Design review of a nanobody against ribosomal protein uS8

The target was small ribosomal subunit protein uS8 from the Microgenomates group, possibly a single domain of it: MNYQVSDFVTRIKNASLAKRKKVLMPFSRINKSIGEILVKENFLKELKEEIVEDRKFLSAYIRYEKREPIFNDALIVSKPSLRVYTKAKDVFKLRGIGVSIFSTSKGIMTDKEAKKEGVGGELLFKIW

The starting binder was a nanobody of 119 residues: QVKLQESGGGLVQPGESLTLSCAVSVRVSEAEVLGWYRQAPGKQREMVASIYRDGGLEYLDSVKGRFTVSRDNTKNTVKLQMNSLKPEDTAIYYCNAVIDERGKYHRYWGQGTQVTVSS

Predicted structure:
Amino acid sequence: MNYQVSDFVTRIKNASLAKRKKVLMPFSRINKSIGEILVKENFLKELKEEIVEDRKFLSAYIRYEKREPIFNDALIVSKPSLRVYTKAKDVFKLRGIGVSIFSTSKGIMTDKEAKKEGVGGELLFKIW
Amino acid sequence: QVKLQESGGGLVQPGESLTLSCAVSVRVSEAEVLGWYRQAPGKQREMVASIYRDGGLEYLDSVKGRFTVSRDNTKNTVKLQMNSLKPEDTAIYYCNAVIDERGKYHRYWGQGTQVTVSS
């Protein structure tokens, strides 16, 4: 897992704790994919691409319900020093709190999506 | 008007250190991105280091572990600590800020400070 993914997740957590409306971060295809999943899973309100002069950024809007962020916490599972991989047959065994996010040969996806696609991959983080 | 003013550039020997500083006319805690770009003769301007409002950091790969960007809310400055300087770090260094002004992002630049690492 690259540094940008753990940084993105940490930034969402910090912004949620500070009750911010949105978070600006550098653009990457991985972070765009993760942000789109977070919108679909209702942790983010929306994700926008912003171009400021020649530099592209992502702007992630935090989702709130009754003035509390939907995003509660995250656990970074796969680290540069220790990558964590899960075989396709073992993905359905990963029941626990929240949503698990995988990097697979078919792209970034949730544990439910990886199960449907019959793929395994690197377990990046869990969110709840 | 947002204004940025760099200081701390100069001529140094390989392996030496420099600290660049940038005075910022708006609260550094309210800038969405603060950081440093550089431009060597005949090359395009490139991002060197950035610090985001939420504390996120971004570095050019070739400077990771040698350079450190930070902000000082009390002095209202952004700094670049440059260690283990190499001739390839020779460039004009520009302070840079991205500000959210009524829902639109605007980028601001300083005038630059020369850093020269002799051979």

The site spanned a target helix carrying Asp7, Arg11, Asn14 and Ala15, a loop and strand running from Arg20 to Pro26, and the strands and turn from Glu50 to Ser59. It mixed exposed hydrophobic side chains, such as Leu24 and Phe57, with many charged ones. Numbering is sequential along each chain and follows no antibody scheme. All structures were models, and whether an edit strengthened, weakened or maintained binding was decided by computation, without measurement. Each step was compared with the parent, the best design up to that point.

Step 1 made the edit Y52F in CDR2, where the binder's Tyr52 lay against the target's Arg11, Leu24, Met25, Pro26 and Phe57. The predicted effect was strongly negative, and the parent stayed. The variant could not be placed reliably on the target. Only a hydroxyl had been removed, and the parent's contacts did not explain so large a loss.

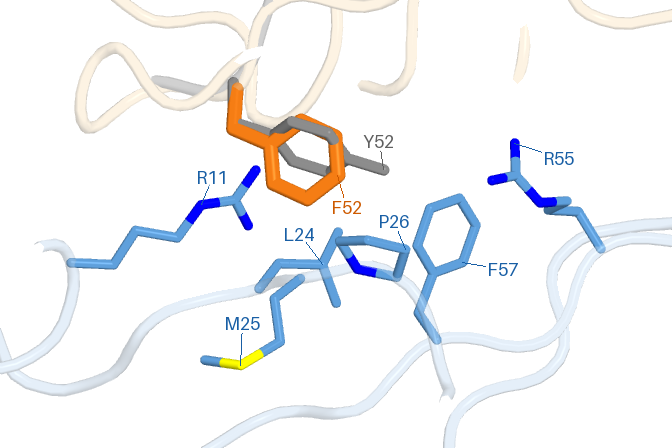
Y52F laid onto the parent's pose near target Arg11, Leu24, Pro26 and Phe57, with the old side chain gray, the new one orange and the target's residues blue. The close-ups each come from a single predicted structure, whose polar contacts are dashed; the description keeps to bonds found in a majority of the models.

Step 2 tried G56L in CDR2, replacing a glycine that only grazed the target's Arg11. Predicted affinity increased, and the variant became the parent. Leu56 rested against target Asp7, Arg11 and Pro26. Elsewhere, binder Tyr52 gained a hydrogen bond to target Arg55, and binder Arg107 met target Val52 and hydrogen-bonded to its backbone. The leucine probably filled space that glycine had left empty.

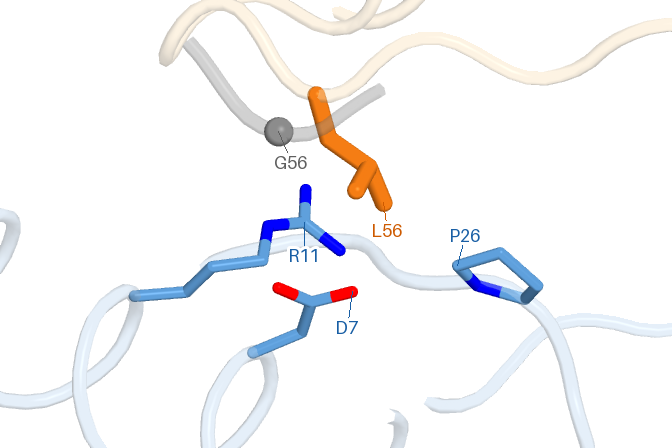
G56L with target Asp7, Arg11 and Pro26.

Step 3 tested D54Y in CDR2. The binder's Asp54 had leaned on the target's Arg11 and formed a salt bridge with it. The variant was a poorer predicted binder and was set aside. Tyr54 reached target Asn14, Ala15 and Val23, but the salt bridge was gone. Binder Tyr52 also lost target Leu24 and Arg55, and binder Arg107 no longer lay against target Val52. In this parent, the new surface apparently did not repay those losses.

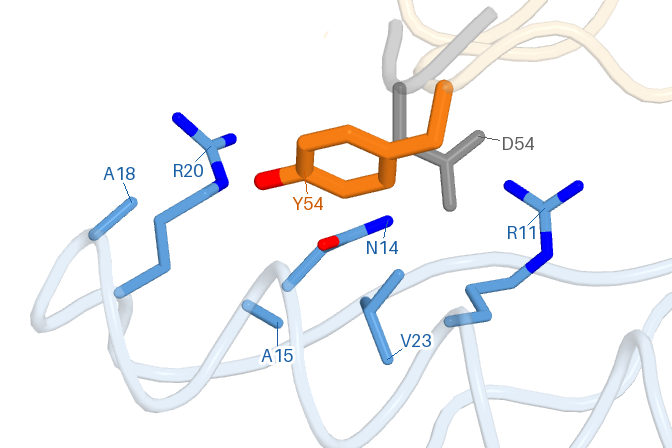
D54Y with target Arg11, Asn14, Ala15 and Val23.

Step 4 combined L56R in CDR2 with D100Y and H106W in CDR3. Binder Leu56 had touched target Asp7, Arg11 and Pro26, Asp100 had a salt bridge to target Lys22, and His106 just brushed target Val52. The variant underperformed badly in silico and was dropped. No dependable model of the complex emerged. Placing an arginine near target Arg11 and removing the partner of Lys22 were both plausible costs, but the edits could not be separated.

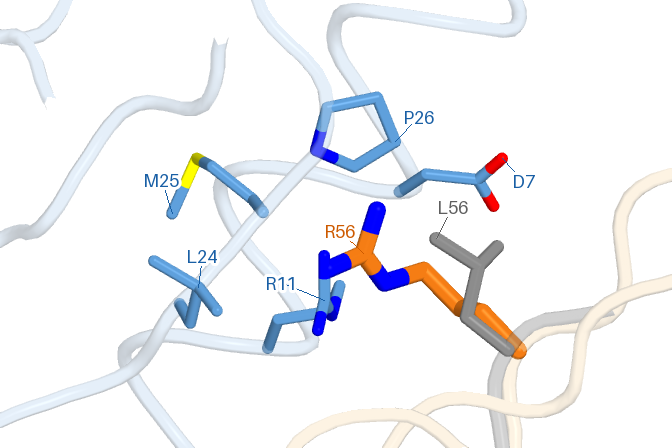
L56R laid onto the parent's pose, with target Asp7, Arg11 and Pro26.

Step 5 made R107M in CDR3. The binder's Arg107 had contacted target Val52 and Glu53, with a hydrogen bond to the Val52 backbone and a salt bridge to the target's Asp54. The variant was predicted to bind more tightly and took over as parent. Met107 gave up those polar bonds but lay along target Val52, Glu53 and Arg55, while binder Ser50 gained a hydrogen bond to Arg55. A flexible, uncharged chain may have fitted better beside that arginine than another positive charge.

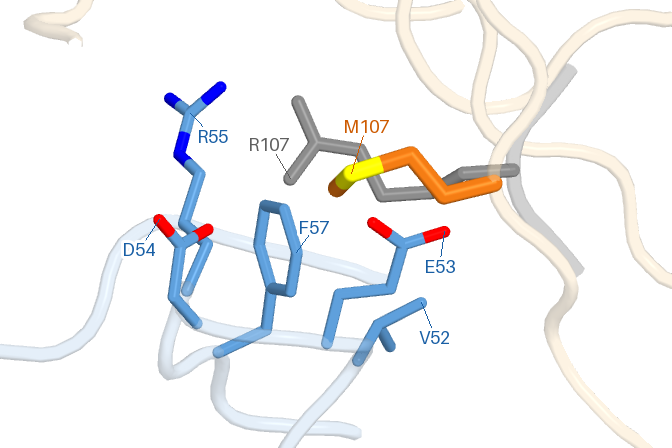
R107M with target Val52, Glu53, Asp54 and Arg55.

Step 6 applied Y52F to this parent, in which binder Tyr52 touched target Arg11, Leu24, Met25, Pro26 and Phe57 and hydrogen-bonded to Arg55. Predicted affinity was essentially unchanged, so the parent kept its tyrosine. Phe52 held the hydrophobic contacts while losing both target arginines, and binder Arg45 picked up a salt bridge to target Glu53. The contrast with step 1 suggested that the hydroxyl's value depended on the rest of the interface, which may now have been secure enough to spare it.

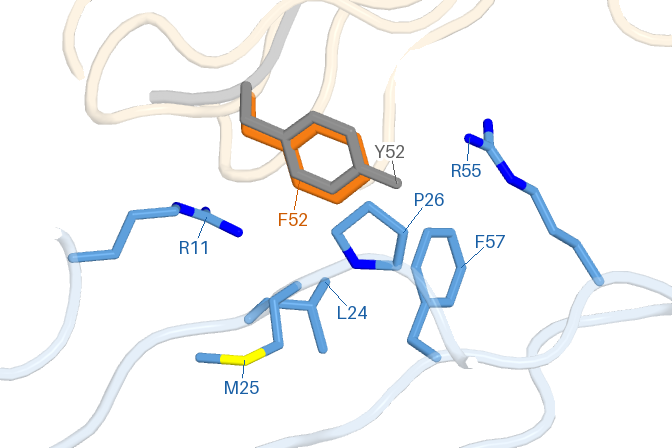
Y52F with target Leu24, Met25, Pro26, Arg55 and Phe57.

Step 7 tried Y52M on the same binder tyrosine, with its hydrophobic neighbors and its bond to target Arg55. Predicted affinity decreased, and the edit was not kept. Met52 reached only target Met25 and Pro26, and binder Tyr37 lost its own hydrogen bond to Arg55. Hydrophobicity alone seemed insufficient: a broad ring could also cover target Leu24 and Phe57, which the slender methionine missed.

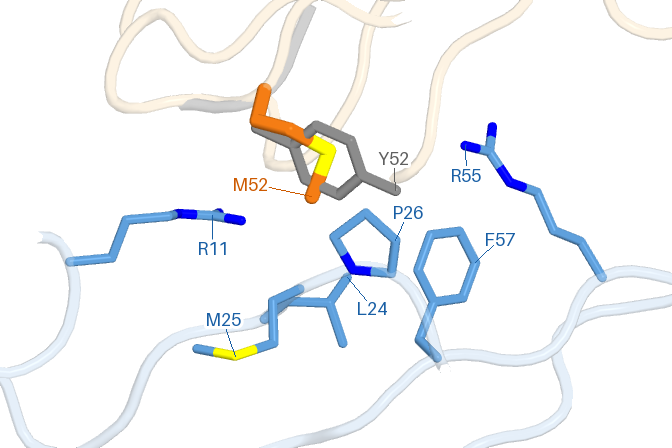
Y52M with target Leu24, Met25, Pro26 and Phe57.

Step 8 brought together D54Y, L56T and, in CDR3, G103D. Binder Asp54 had been paired with target Arg11, Leu56 had rested on target Asp7, Arg11 and Pro26, and Gly103 had hardly reached target Lys22. The variant outperformed the parent in silico, and all three edits were carried forward.

Tyr54 now spread over target Arg11, Asn14, Ala15, Arg20 and Val23. Thr56 hydrogen-bonded to target Asp7 and Arg11 while staying against Pro26. Asp103 formed salt bridges with target Lys21 and Lys22, plus a backbone hydrogen bond to Lys22. Since D54Y alone had been unfavorable in an earlier parent, context probably mattered. Threonine may have replaced aspartate as the polar partner of Arg11, though no single edit could be credited.

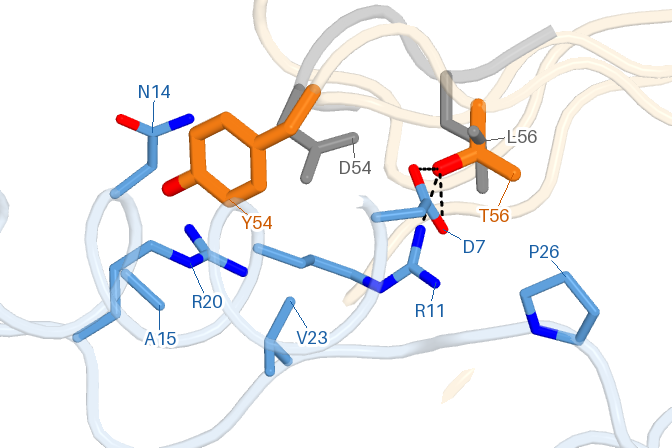
D54Y and L56T with target Asp7, Arg11, Asn14, Ala15, Arg20 and Val23.

Step 9 tested M107W, where the binder's methionine lay against target Val52 and Glu53. The variant was predicted to bind far more weakly and was discarded. Trp107 kept those neighbors and added target Phe57, while binder Met47 met target Arg55. However, binder Val33 lost Phe57, and binder Trp109 traded its hydrogen bond to Glu53 for simple contact. The rigid indole probably displaced interactions that had already fitted well.

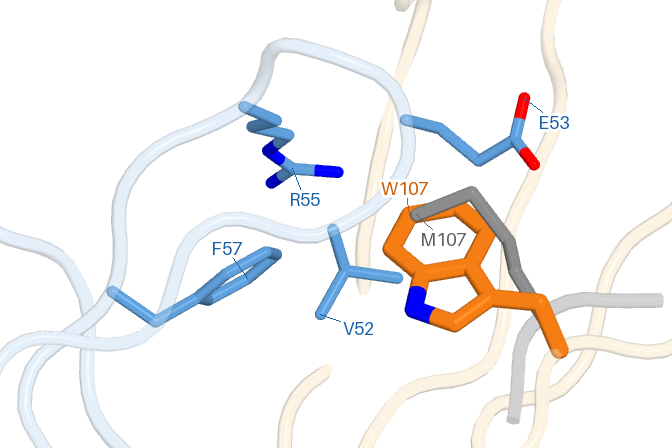
M107W with target Val52, Glu53, Arg55 and Phe57.

Step 10 made Y52G. In this parent, binder Tyr52 covered target Leu24, Met25, Pro26 and Phe57 and bonded to Arg55. Predicted affinity fell sharply, and the tyrosine stayed. Gly52 made no lasting contact. Binder Met107 now touched target Phe57, but the binder's Val33, Ser50 and Tyr54 lost their links to target Phe57, Arg55 and Arg11, respectively. The ring therefore seemed to support the surrounding interface as well as filling its center.

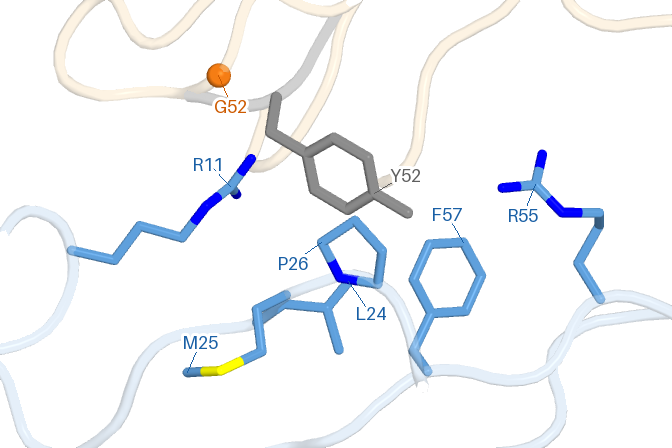
Y52G with target Leu24, Met25, Pro26, Arg55 and Phe57.

Step 11 combined Y52D, L57F and Y105V. Binder Tyr52 had occupied the hydrophobic patch around target Pro26, while Leu57 in CDR2 had no consistent contact. Tyr105 in CDR3 had lain across target Lys22, Leu24, Glu50 and Val52 and hydrogen-bonded to Ser59. The variant was a much poorer predicted binder and went no further. Its position on the target was uncertain. Losing both tyrosine rings and putting a charge on hydrophobic surface were likely causes, with unknown shares.

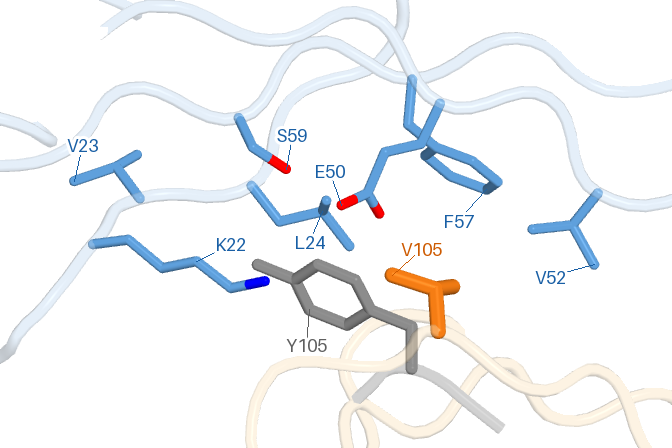
Y105V with target Lys22, Leu24, Glu50, Val52 and Ser59.

Step 12 joined Y52F to two reversions, Y54D and M107R. Binder Tyr52 had bonded to target Arg55 from the hydrophobic patch, Tyr54 had covered the area from target Arg11 to Val23, and Met107 had touched target Val52 and Glu53. The predicted effect was heavily negative, leaving the parent in place. Phe52 and Arg107 kept the nonpolar contacts, but Asp54 only skimmed target Arg11, Arg20 and Val23, without its former salt bridge. Hydrogen bonds vanished from binder Tyr37 and Ser50 to target Arg55, and from binder Thr56 to target Asp7. The edits together seemed to loosen the polar network.

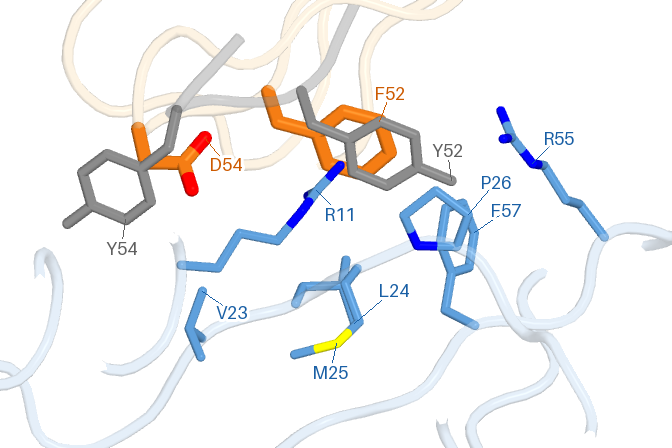
Y52F and Y54D with target Arg11, Val23, Leu24, Pro26 and Arg55.

Step 13 tried Y52K, replacing the binder ring that sat on target Leu24, Met25, Pro26 and Phe57 and bonded to Arg55. Predicted affinity decreased steeply, and the edit was rejected. The modelling settled on no convincing arrangement. Lysine probably suited the spot poorly because it lacked a ring and brought a positive charge to hydrophobic surface flanked by target Arg11 and Arg55.

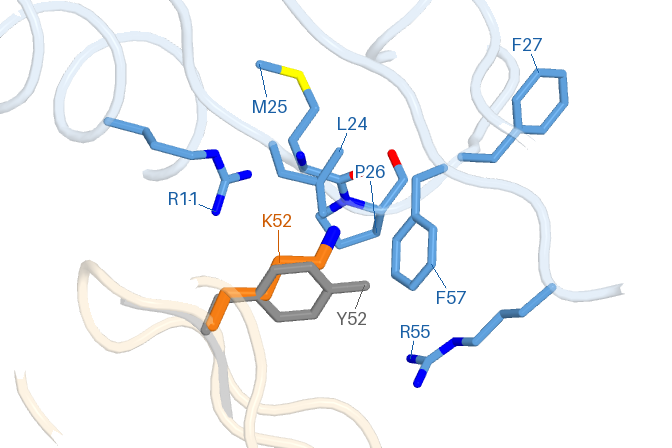
Y52K laid onto the parent's pose, with target Arg11, Leu24, Pro26, Arg55 and Phe57.

Step 14 made V33L, D103N and Y105P. Binder Val33 in CDR1 had touched target Phe57, Asp103 had paired with target Lys21 and Lys22, and Tyr105 had stretched from target Lys22 and Leu24 to Glu50, Val52 and Ser59. The variant underperformed by a wide margin in silico and was not retained. Leu33 still met Phe57, and Asn103 kept the backbone hydrogen bond but lost the salt bridges. Pro105 reached only Glu50 and Val52. Binder Thr56 lost target Arg11 and Pro26, and binder Glu58 also left Pro26. The reduced CDR3 contacts offered a plausible explanation, although no edit was isolated.

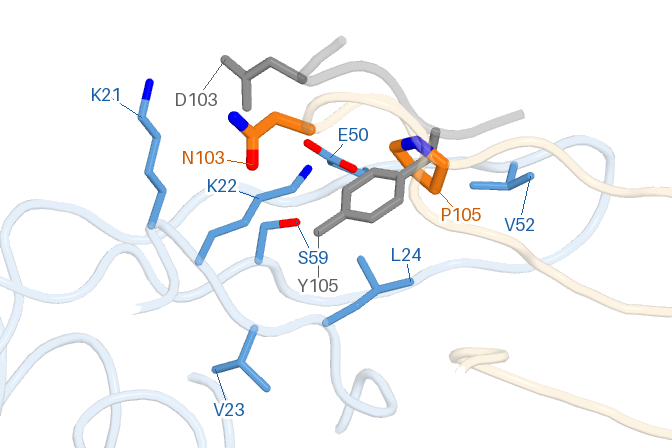
Y105P and D103N with target Lys21, Lys22, Leu24, Glu50 and Val52.

Step 15 combined Y52F, Y54W and M107Y. Binder Tyr52 had covered the hydrophobic patch and bonded to target Arg55, Tyr54 had met target Arg11, Asn14, Ala15, Arg20 and Val23, and Met107 had lain on target Val52 and Glu53. The variant was predicted to bind much more weakly, so the parent stood. Most contacts survived, but Phe52 lacked the Arg55 bond, Trp54 missed Val23, and binder Trp109 lost its hydrogen bond to Glu53. That last loss echoed step 9 and hinted that rings fitted poorly at binder position 107, though the contacts only partly explained the drop.

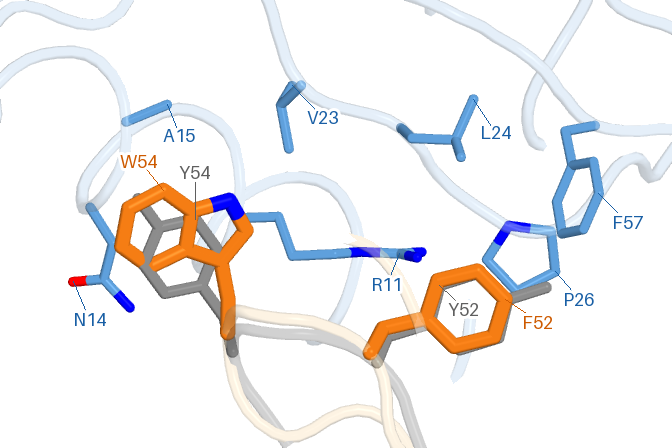
Y52F and Y54W with target Arg11, Asn14, Ala15, Val23, Leu24 and Phe57.

Step 16 tested L57W, at a binder leucine with no sustained target contact. The predicted effect was about neutral, and the parent kept Leu57. Trp57 did not engage the target either, presumably because this side chain pointed away from the interface.

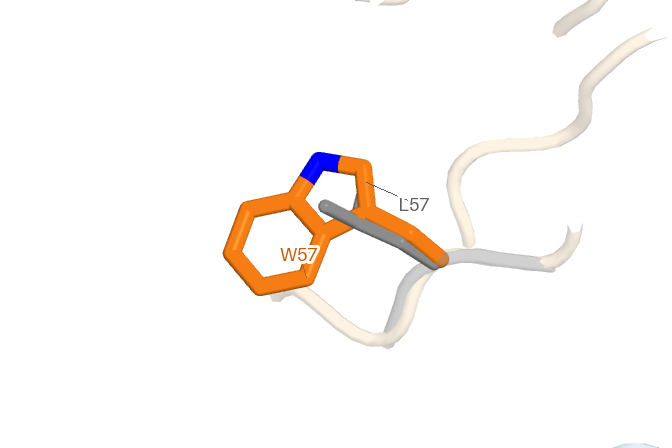
L57W, with no target residue near enough to be drawn.

Step 17 made S50K, Y54R and D103Y. Binder Ser50 in CDR2 had hydrogen-bonded to target Arg55, Tyr54 had lain among target Arg11, Asn14, Ala15, Arg20 and Val23, and Asp103 had paired with target Lys21 and Lys22. The result was a far poorer predicted binder, and the edits were dropped. No trustworthy complex was obtained. Each edit made the binder more positive opposite basic target residues, so unfavorable electrostatics was a reasonable shared explanation.

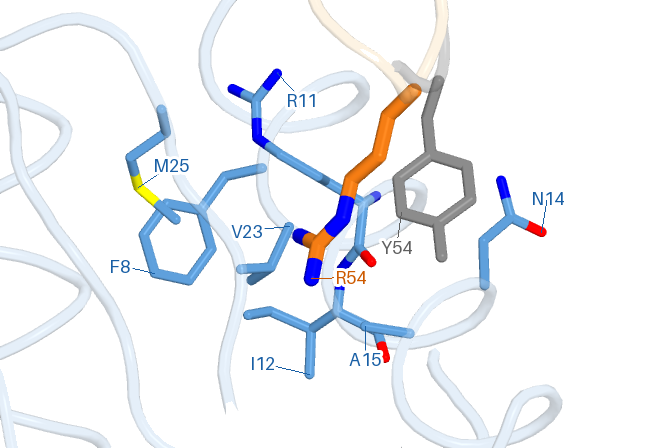
Y54R laid onto the parent's pose, with target Arg11, Asn14, Ala15 and Val23.

The best design overall came from step 8 and differed from the start by D54Y, G56T, G103D and R107M. It far outperformed the starting nanobody in silico, although confidence in its modelled interface was only moderate. Its sequence was: QVKLQESGGGLVQPGESLTLSCAVSVRVSEAEVLGWYRQAPGKQREMVASIYRYGTLEYLDSVKGRFTVSRDNTKNTVKLQMNSLKPEDTAIYYCNAVIDERDKYHMYWGQGTQVTVSS

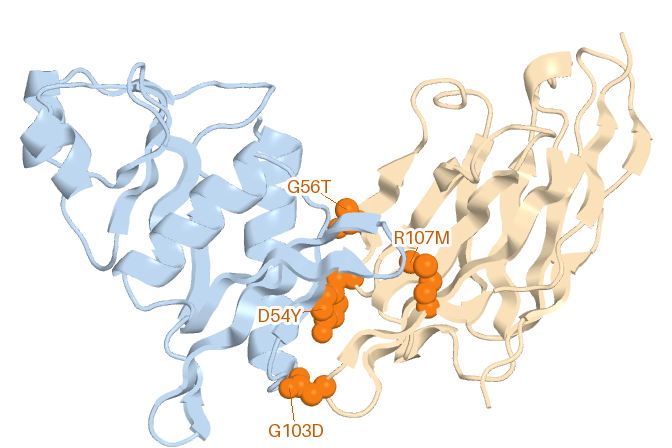
The final complex, with the target pale blue, the binder pale orange and the side chains that differ from the start as orange spheres.

For this target, the predictions favored an aromatic ring at binder position 52 over the target's Leu24, Met25, Pro26 and Phe57. Tyrosine was the safest choice, with phenylalanine tolerated in only one context. They favored Tyr54 against the target helix together with a small hydrogen-bonding Thr56 beside target Asp7 and Arg11, and an acidic Asp103 facing target Lys21 and Lys22, all best treated as a set. Position 107 preferred flexible, uncharged methionine along target Val52 and Glu53. Binder Tyr105 looked worth keeping for its broad reach across the strands, although it was never changed alone.

Around this core, the best model retained binder Tyr37, Ser50 and Glu58 as polar partners of target Arg55, binder Glu32 paired with target Arg20, and binder Trp109 bonded to target Glu53. The predictions disfavored nonaromatic residues at binder position 52, a bulky ring at 107, and combinations that added positive charge or removed acidic partners near the target's arginines and lysines. Extra bulk at binder position 57 brought no predicted gain.